Target, an XRE-family helix-turn-helix domain from a Paenibacillaceae DNA-binding transcriptional regulator: MNNNKNEKLISLRVVKGLSQDEAANLIGISRSMLAMMELGKRLGRYPTLKKVADFYGSTVEEIFYAQNAHVKRHKTKSA

Starting antibody Fv: VH: DVQLQESGPSLVKPSQTLSLTCSVTGDSISDNVNSWIRKFPGNRLEYMGYVNSLGETDYNPSLKSRISITRDTSKNQYYLDLNSVTTEDTATYYCANNGLKYWGQGTLVTVSA VL: DIVLTQSPATLSVTPGNSVSLSCRASQSVGNHLHWYQQKSHESPRLLIKYAKTKLSGIPSRFSGSGSGTDFTLSINSVETEDFGMYFCQQDRSSPWTFGGGTKLEIK

Co-folded model of the target and the binder:
């Protein structure tokens, strides 16, 4: 079955006690973008990935690529 | 309403294992990060570690060889085990969750021969 | 470890006056800095998260400011229920750390 959920990303948010709305606001992205990233349904462009990684004190590689090769880069991602 | 309550012994002898339980009501521990913090005499707070929603742990390196944080989601409880205690482990122990928003009342544990 | 240095250690104030409590981090924590109040015989109470965001039910006289390494908790017109310990805490980097605290006491 498709295991596209980004559980690492979800866990980083839950560790901080944040709702998706709160986290998205602090990161500077839309709530819908964060929700889609967490579901593994949209990856976003590299600058957006970088904002997320910087907020959590991690790297784009660790959050989006290290454990799960199932997440595909969206065509609009130009990192 | 979320409530956390620590339980366990108030007196432990040196070299024994300190074991505490945090009982949580009003929320599921499986949806949260569940932490232990202690406050030493003199008002110094130390973050001890957590167990996250995936069951992964992160421990303060100063305690890493002695600490274990576990959970039982069916009882909605999580636990602290601190091995090989000394008098320097005398402190008030708190459980807390939700980004340290909700705290238990704290339990004083004295380590004394 | 990121060391959080709070100053002053003790602050004596007459109710009605305003105060500022400082927290300085040994390296940047961005906005991942939180403030707690702890009164005698009580558990810590989260006042402000992410430097500036007050939790629900926190009186308007409390405010937070700063980012990076320098943070301030301000209390305008201190009331008698405000006396106690105040701690800053960072969760930017593991291990999470607390400051040494500022004791706010009546003059």
């Amino acid at each position: 079955m498709n295991n596209n959920k980004n559980e690492k990303l979800i866990s980083l948010r839950v560790v901080k006690g944040l709702s998706q709305d709160e986290a998205a606001n602090l990161i500077g992205i839309s709530r819908s973008m964060l929700a889609m990233m967490e579901l593994g349904k949209r990856l976003g462009r590299y600058p957006t990935l970088k904002k997320v990684a910087d907020f959590y004190g991690s790297t784009v590689e660790e959050i989006f690529y290290a454990q799960n090769a199932h997440v595909k880069r969206h065509k609009t991602k130009s990192a | 309403d979320v409530q956390l309550q620590e339980s366990g012994p108030s007196l432990v002898k040196p070299s024994q294992t300190l074991s505490l339980t945090c009982s949580v009501t009003g929320d599921s521990i499986s949806d949260n990060v569940n932490s232990w913090i202690r406050k030493f005499p003199g008002n110094r707070l130390e973050y001890m570690g957590y167990v996250n929603s995936l069951g992964e742990t992160d421990y303060n390196p100063s305690l890493k060889s002695r600490i274990s944080i576990t959970r039982d989601t069916s009882k909605n409880q999580y636990y602290l085990d601190l091995n090989s205690v000394t008098t320097e482990d005398t402190a008030t122990y708190y459980c807390a969750n939700n980004g340290l928003k909700y705290w238990g009342q704290g339990t004083l544990v004295t380590v004394s021969a | 470890d990121i060391v959080l240095t709070q100053s002053p250690a003790t602050l004596s104030v007459t109710p009605g006056n305003s105060v500022s409590l400082s927290c300085r981090a040994s390296q940047s924590v961005g906005n991942h800095l939180h403030w707690y109040q702890q009164k005698s015989h009580e558990s810590p109470r989260l006042l402000i998260k992410y430097a500036k965001t007050k939790l629900s039910g926190i009186p308007s006289r409390f405010s937070g400011s700063g980012s990076g390494t320098d943070f301030t908790l301000s209390i305008n017109s201190v009331e008698t229920e405000d006396f106690g310990m105040y701690f800053c805490q960072q969760d930017r980097s593991s291990p999470w750390t607390f400051g040494g605290g500022t004791k706010l006491e009546i003059k």

The site was largely helical. At one end, VH V33, Y50 and L54 and VL W96 covered target E7, S11, V14 and V15, while VH N52 hydrogen-bonded to S11. At the other, VL Y50 lay across target L18, L26 and F55. Around it, VL H32 and D91 held target K16, VL K49 paired with target E22, and VL R92 bonded to the backbone of target D54 and F55.

All structures and binding outcomes here were computed by a predictive model, not measured. Numbering is sequential along each chain, and each round was compared with the parent, the best design up to then.

## Round 1

VL Y50D was predicted to impair binding severely. The tyrosine had covered the hydrophobic patch of target L18, L26 and F55, and the variant could not be placed reliably on the target. A short, charged aspartate probably could neither fill that space nor tolerate burial there.

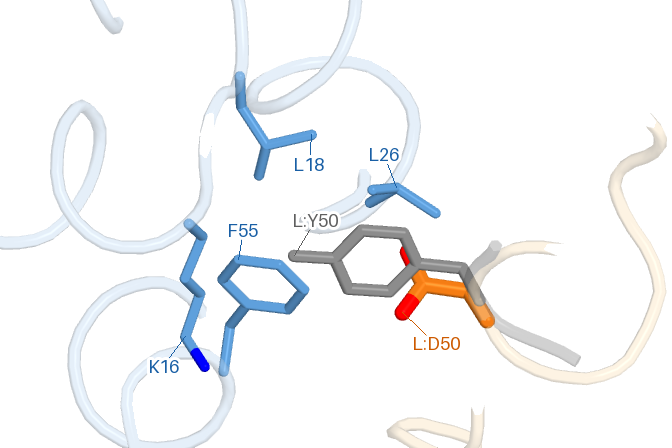
VL Y50D laid onto the parent's pose near target K16, L18, L26 and F55, with the old side chain gray, the new one orange and target residues blue. The close-ups each come from a single predicted structure, whose polar contacts are dashed; the text counts only contacts that most of the models share.

## Round 2

VH V33L/N52H/G99S with VL R92N scored far below the parent, with no dependable binding mode. All three VH side chains grew, at positions beside target S11 and V14 through G17, so crowding was plausible. The shorter VL N92 may also have been unable to reach the target backbone. No single cause could be isolated.

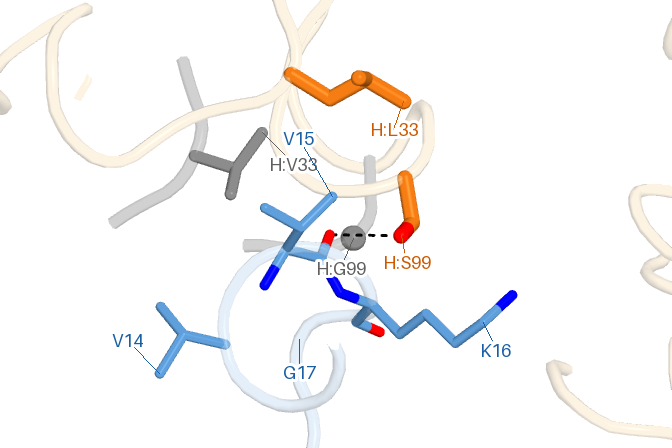
VH G99S and V33L with target V14, V15, K16 and G17.

## Round 3

For VH Y50M/N52W with VL K49Y/Y50V, the predicted effect was strongly negative, and the binding geometry became uncertain. The set removed the charge that paired with target E22, shrank the cover over the hydrophobic patch, and put a bulky ring beside target S11. Any of these could have contributed.

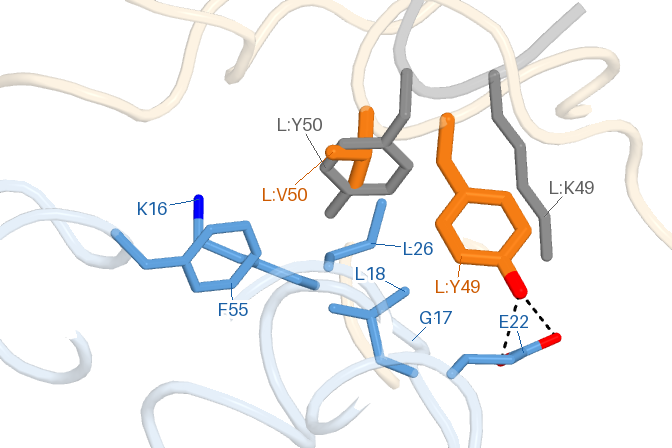
VL Y50V and K49Y with target K16, G17, L18, E22, L26 and F55.

## Round 4

VH N32G was expected to help, and it became the parent. Asparagine and glycine both only grazed target V14, so direct contacts did not explain the gain.

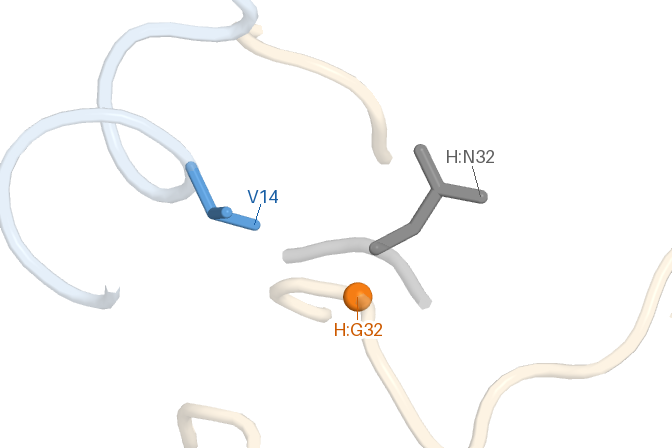
VH N32G with target V14.

## Round 5

VH V33S/Y50Q with VL H32V/D91H was predicted to destabilize the complex greatly, and no convincing pose emerged. The VH mutations put polar groups where side chains had covered target V14 and V15. The VL mutations removed both side chains that bonded to target K16, a likely cost, though not one tested separately.

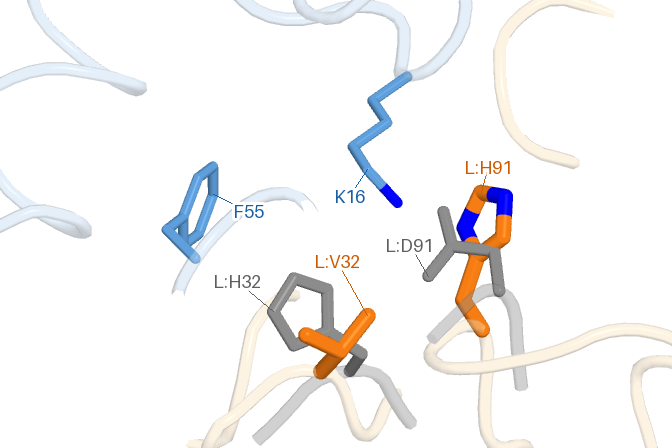
VL H32V and D91H with target K16 and F55.

## Round 6

VH V33A/N52D/L54F/E56I was predicted to improve binding and was carried forward. VH L54 had by then rested only against target E7, whereas the broader phenylalanine also reached I10 and S11. VH D52 accepted a hydrogen bond from target S11, which the asparagine in this parent had merely brushed.

VH A33 kept target V15 but gave up V14, and VH I56 found no lasting partner, replacing a glutamate that had skimmed target K8. The gain belonged to the set as a whole.

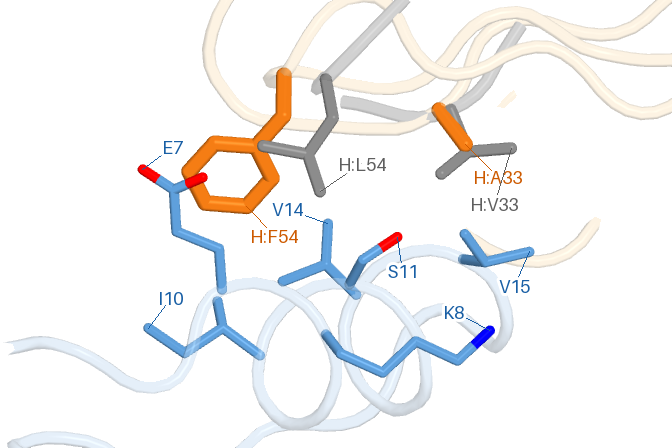
VH L54F and V33A with target E7, K8, I10, S11, V14 and V15.

## Round 7

VH S53L scored above the parent and replaced it. The serine had made no consistent contact, while leucine settled against target S11 and V14, probably burying nonpolar helix surface. In this model VH I56 also lay against target V71, H74 and K75, and the backbone of VH F54 hydrogen-bonded to K75.

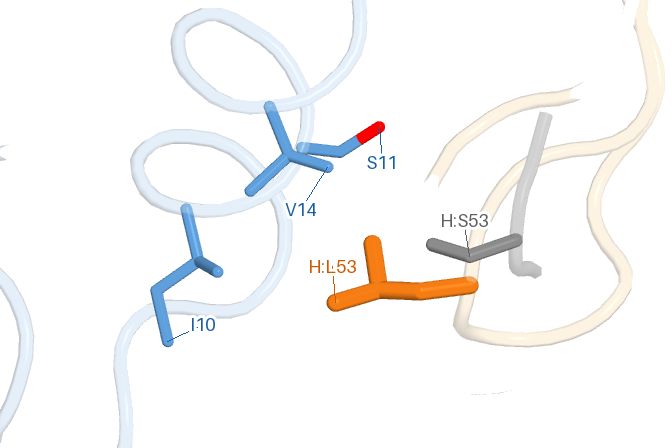
VH S53L with target I10, S11 and V14.

## Round 8

VH G32P was expected to hurt. Its light touch on target V14 was unchanged, but VH L53 and F54 lost their packing with target S11, and VL H32 lost its packing with target K16. Proline's constrained backbone may have reshaped CDR-H1 and disturbed the fit farther away.

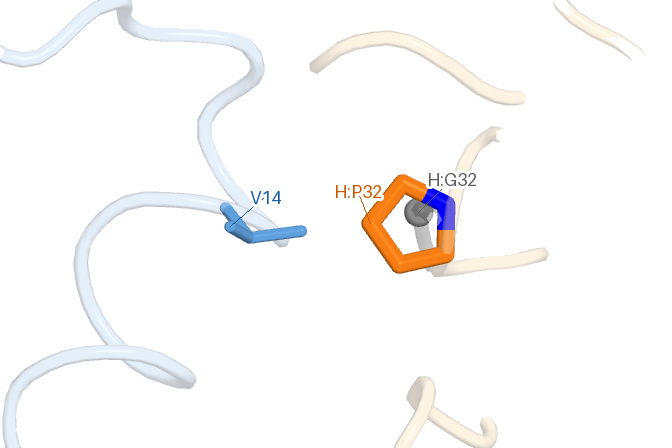
VH G32P with target V14.

## Round 9

VH Y50E scored level with the parent, which was retained. Glutamate still lay against target V15, presumably through its methylene groups, although VL H32 no longer packed with target K16. Unlike VL position 50, this one tolerated an acid.

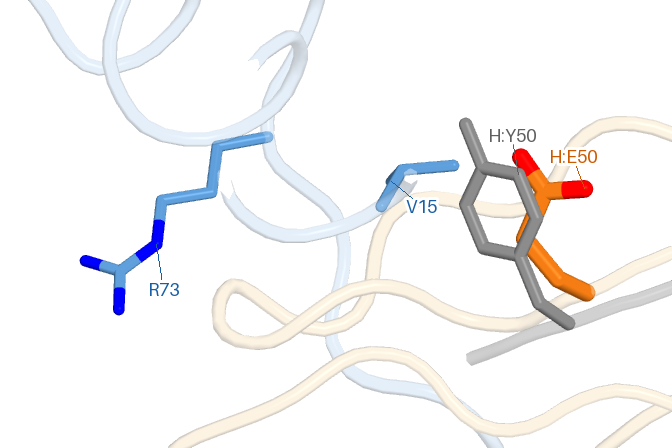
VH Y50E with target V15 and R73.

## Round 10

The predicted effect of VL R92K was negligible, and arginine stayed. Lysine kept the hydrogen bond to the backbone of target D54, lost the one to F55 and leaned on G57. Either long, basic side chain seemed able to serve these carbonyls.

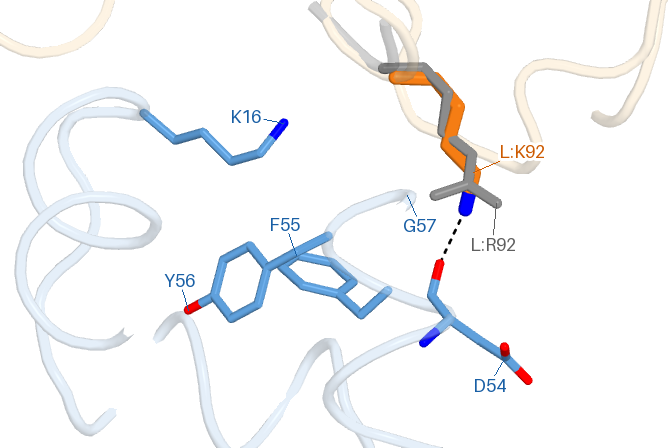
VL R92K with target K16, D54, F55, Y56 and G57.

## Round 11

VH F54Y was expected neither to help nor to hurt, so the parent stood. The ring still covered target E7, I10 and S11. The backbone bond to target K75 disappeared while VH I56 picked up target R73, and the added hydroxyl brought no evident benefit.

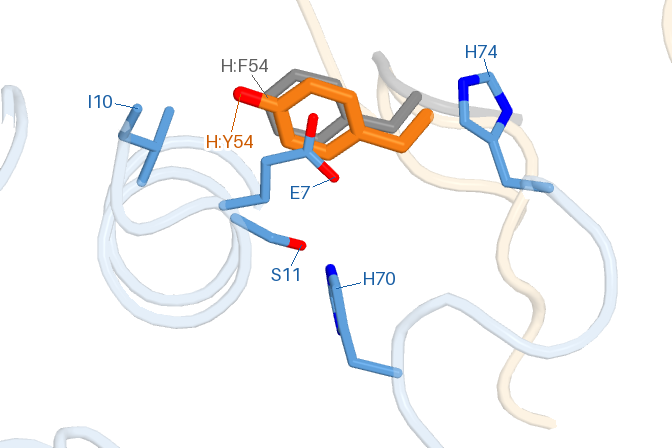
VH F54Y with target E7, I10, S11, H70 and H74.

## Round 12

VH D58G left predicted binding about unchanged and was not kept. Aspartate had no regular partner, and glycine only skimmed target K77, S78 and A79. The pose moved, bringing VH Y47 and Y50 onto target A79 and VH L53 onto target I10, while VL H32 lost its packing with target K16. More contact with the target's C-terminal tail gave no net advantage.

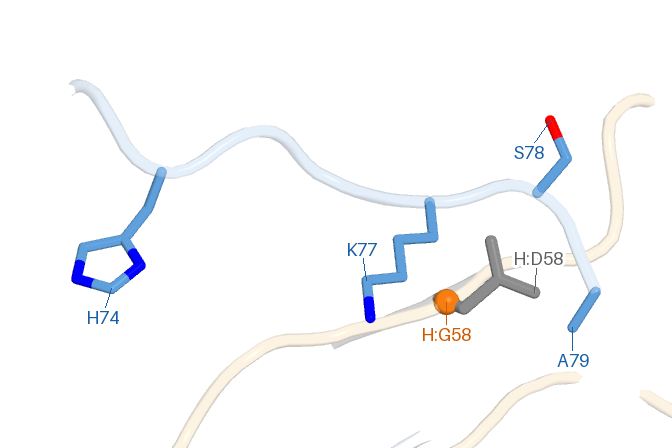
VH D58G with target H74, K77, S78 and A79.

## Round 13

VH G32Q scored about the same as the parent, and glycine remained. Glutamine, too, made only glancing contact with target V14. Its tolerance argued against glycine's small size or flexibility as the whole explanation for round 4.

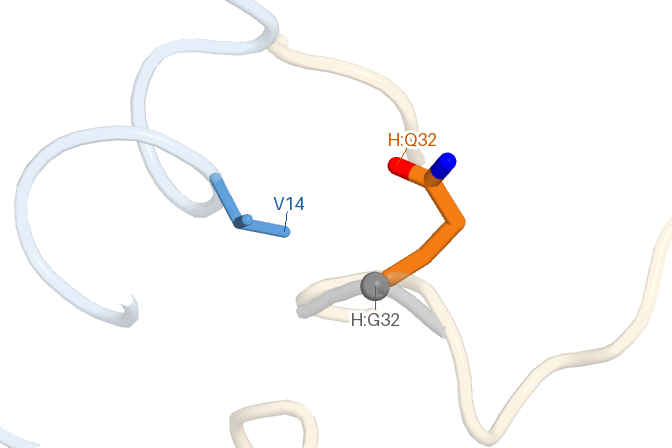
VH G32Q with target V14.

## Round 14

VH I56T with VL H32Y/Y50F/D91N was predicted to destabilize the complex. VL Y32 still touched target K16 and F55 and bonded to the F55 backbone, but lost the hydrogen bond to K16. VL N91 kept its backbone bond to K16 but, being neutral, could form no salt bridge.

VL F50 held target L18 and L26 without F55, and VH T56 let go of target V71, H74 and K75. Each mutation looked conservative, yet each shed an interaction, and their shares of the loss were unknown.

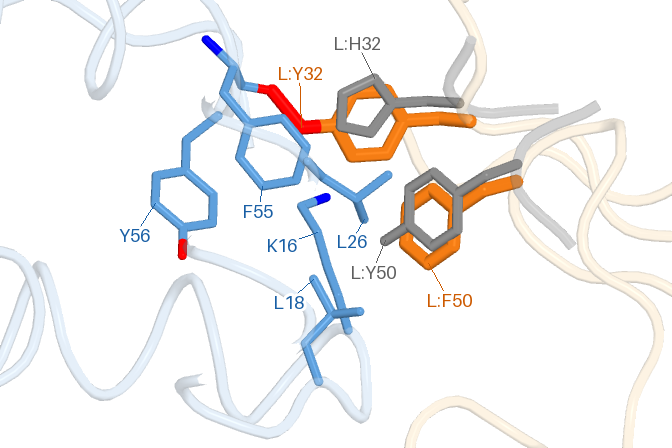
VL H32Y and Y50F with target K16, L18, L26, F55 and Y56.

## Round 15

With VH D58N, the predicted effect was neutral, and the parent was kept. Asparagine met target K77, which aspartate had not engaged, and the pose shifted. As with glycine here, reaching the tail seemed to add little.

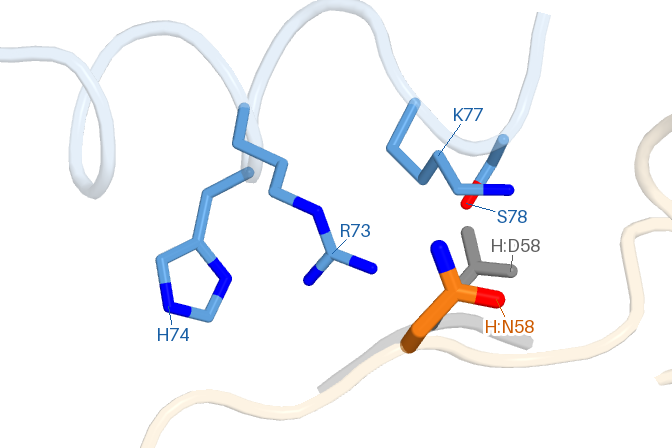
VH D58N with target R73, H74, K77 and S78.

## Round 16

VH D31I/Y50L/F54L/D58E scored on a par with the parent and was not adopted. VH I31 stayed marginal to target V14, VH L50 kept target V15, and VH E58 remained unengaged. VH L54 retained only target E7, losing I10, S11 and the bond to K75. Either the ring was dispensable in this setting or the other mutations compensated.

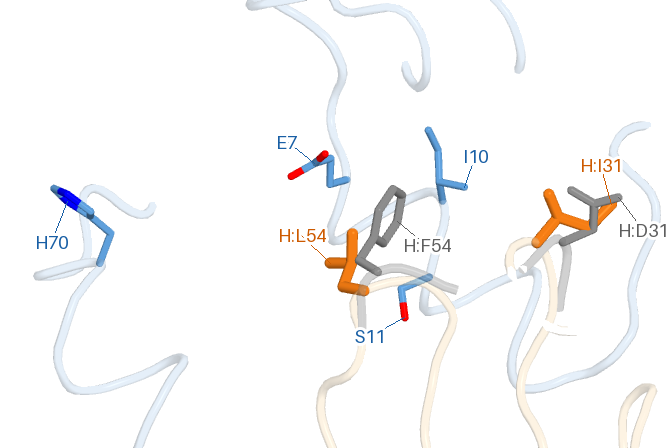
VH F54L and D31I with target E7, I10, S11 and H70.

## The resulting design

The best design was the round 7 parent, carrying VH N32G/V33A/N52D/S53L/L54F/E56I and an unchanged VL. It scored far above the start, with a confidently modelled interface.

Its sequence: VH: DVQLQESGPSLVKPSQTLSLTCSVTGDSISDGANSWIRKFPGNRLEYMGYVDLFGITDYNPSLKSRISITRDTSKNQYYLDLNSVTTEDTATYYCANNGLKYWGQGTLVTVSA VL: DIVLTQSPATLSVTPGNSVSLSCRASQSVGNHLHWYQQKSHESPRLLIKYAKTKLSGIPSRFSGSGSGTDFTLSINSVETEDFGMYFCQQDRSSPWTFGGGTKLEIK

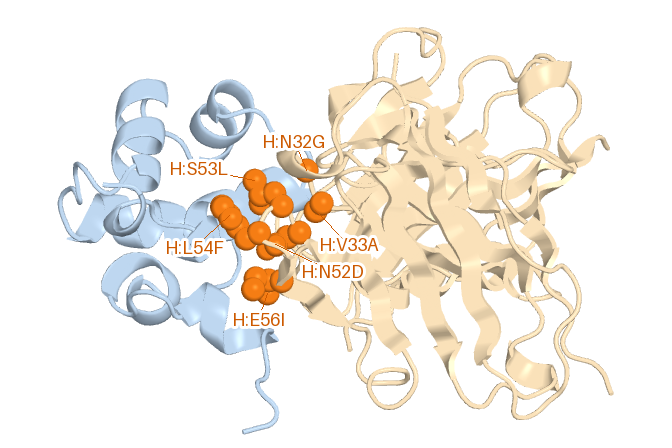
The whole final complex, with the target pale blue, the binder pale orange and side chains that differ from the start as orange spheres.

## What the predictions favored

On the VL side, the predictions favored tyrosine at 50 over target L18, L26 and F55, with H32 and an acidic D91 holding target K16. A long basic residue at VL 92 suited the backbone near target D54, while VL K49 paired with target E22 and VL W96 covered target V15. Among these, only positions 50 and 92 were varied alone.

On the VH side, they favored nonpolar cover for the helix spanning target E7 to V15, most clearly from leucine at 53. A small A33, a hydrogen-bond acceptor at 52, an aromatic at 54 and I56 near the target's C-terminal end were supported only as a group. Glycine or glutamine suited VH 32, and VH 50 and 58 were permissive.

The clearest things to avoid were aspartate at VL 50 and proline at VH 32. Combinations that stripped target K16 of its polar partners, or placed bulky rings at VH 52, were also predicted to impair binding.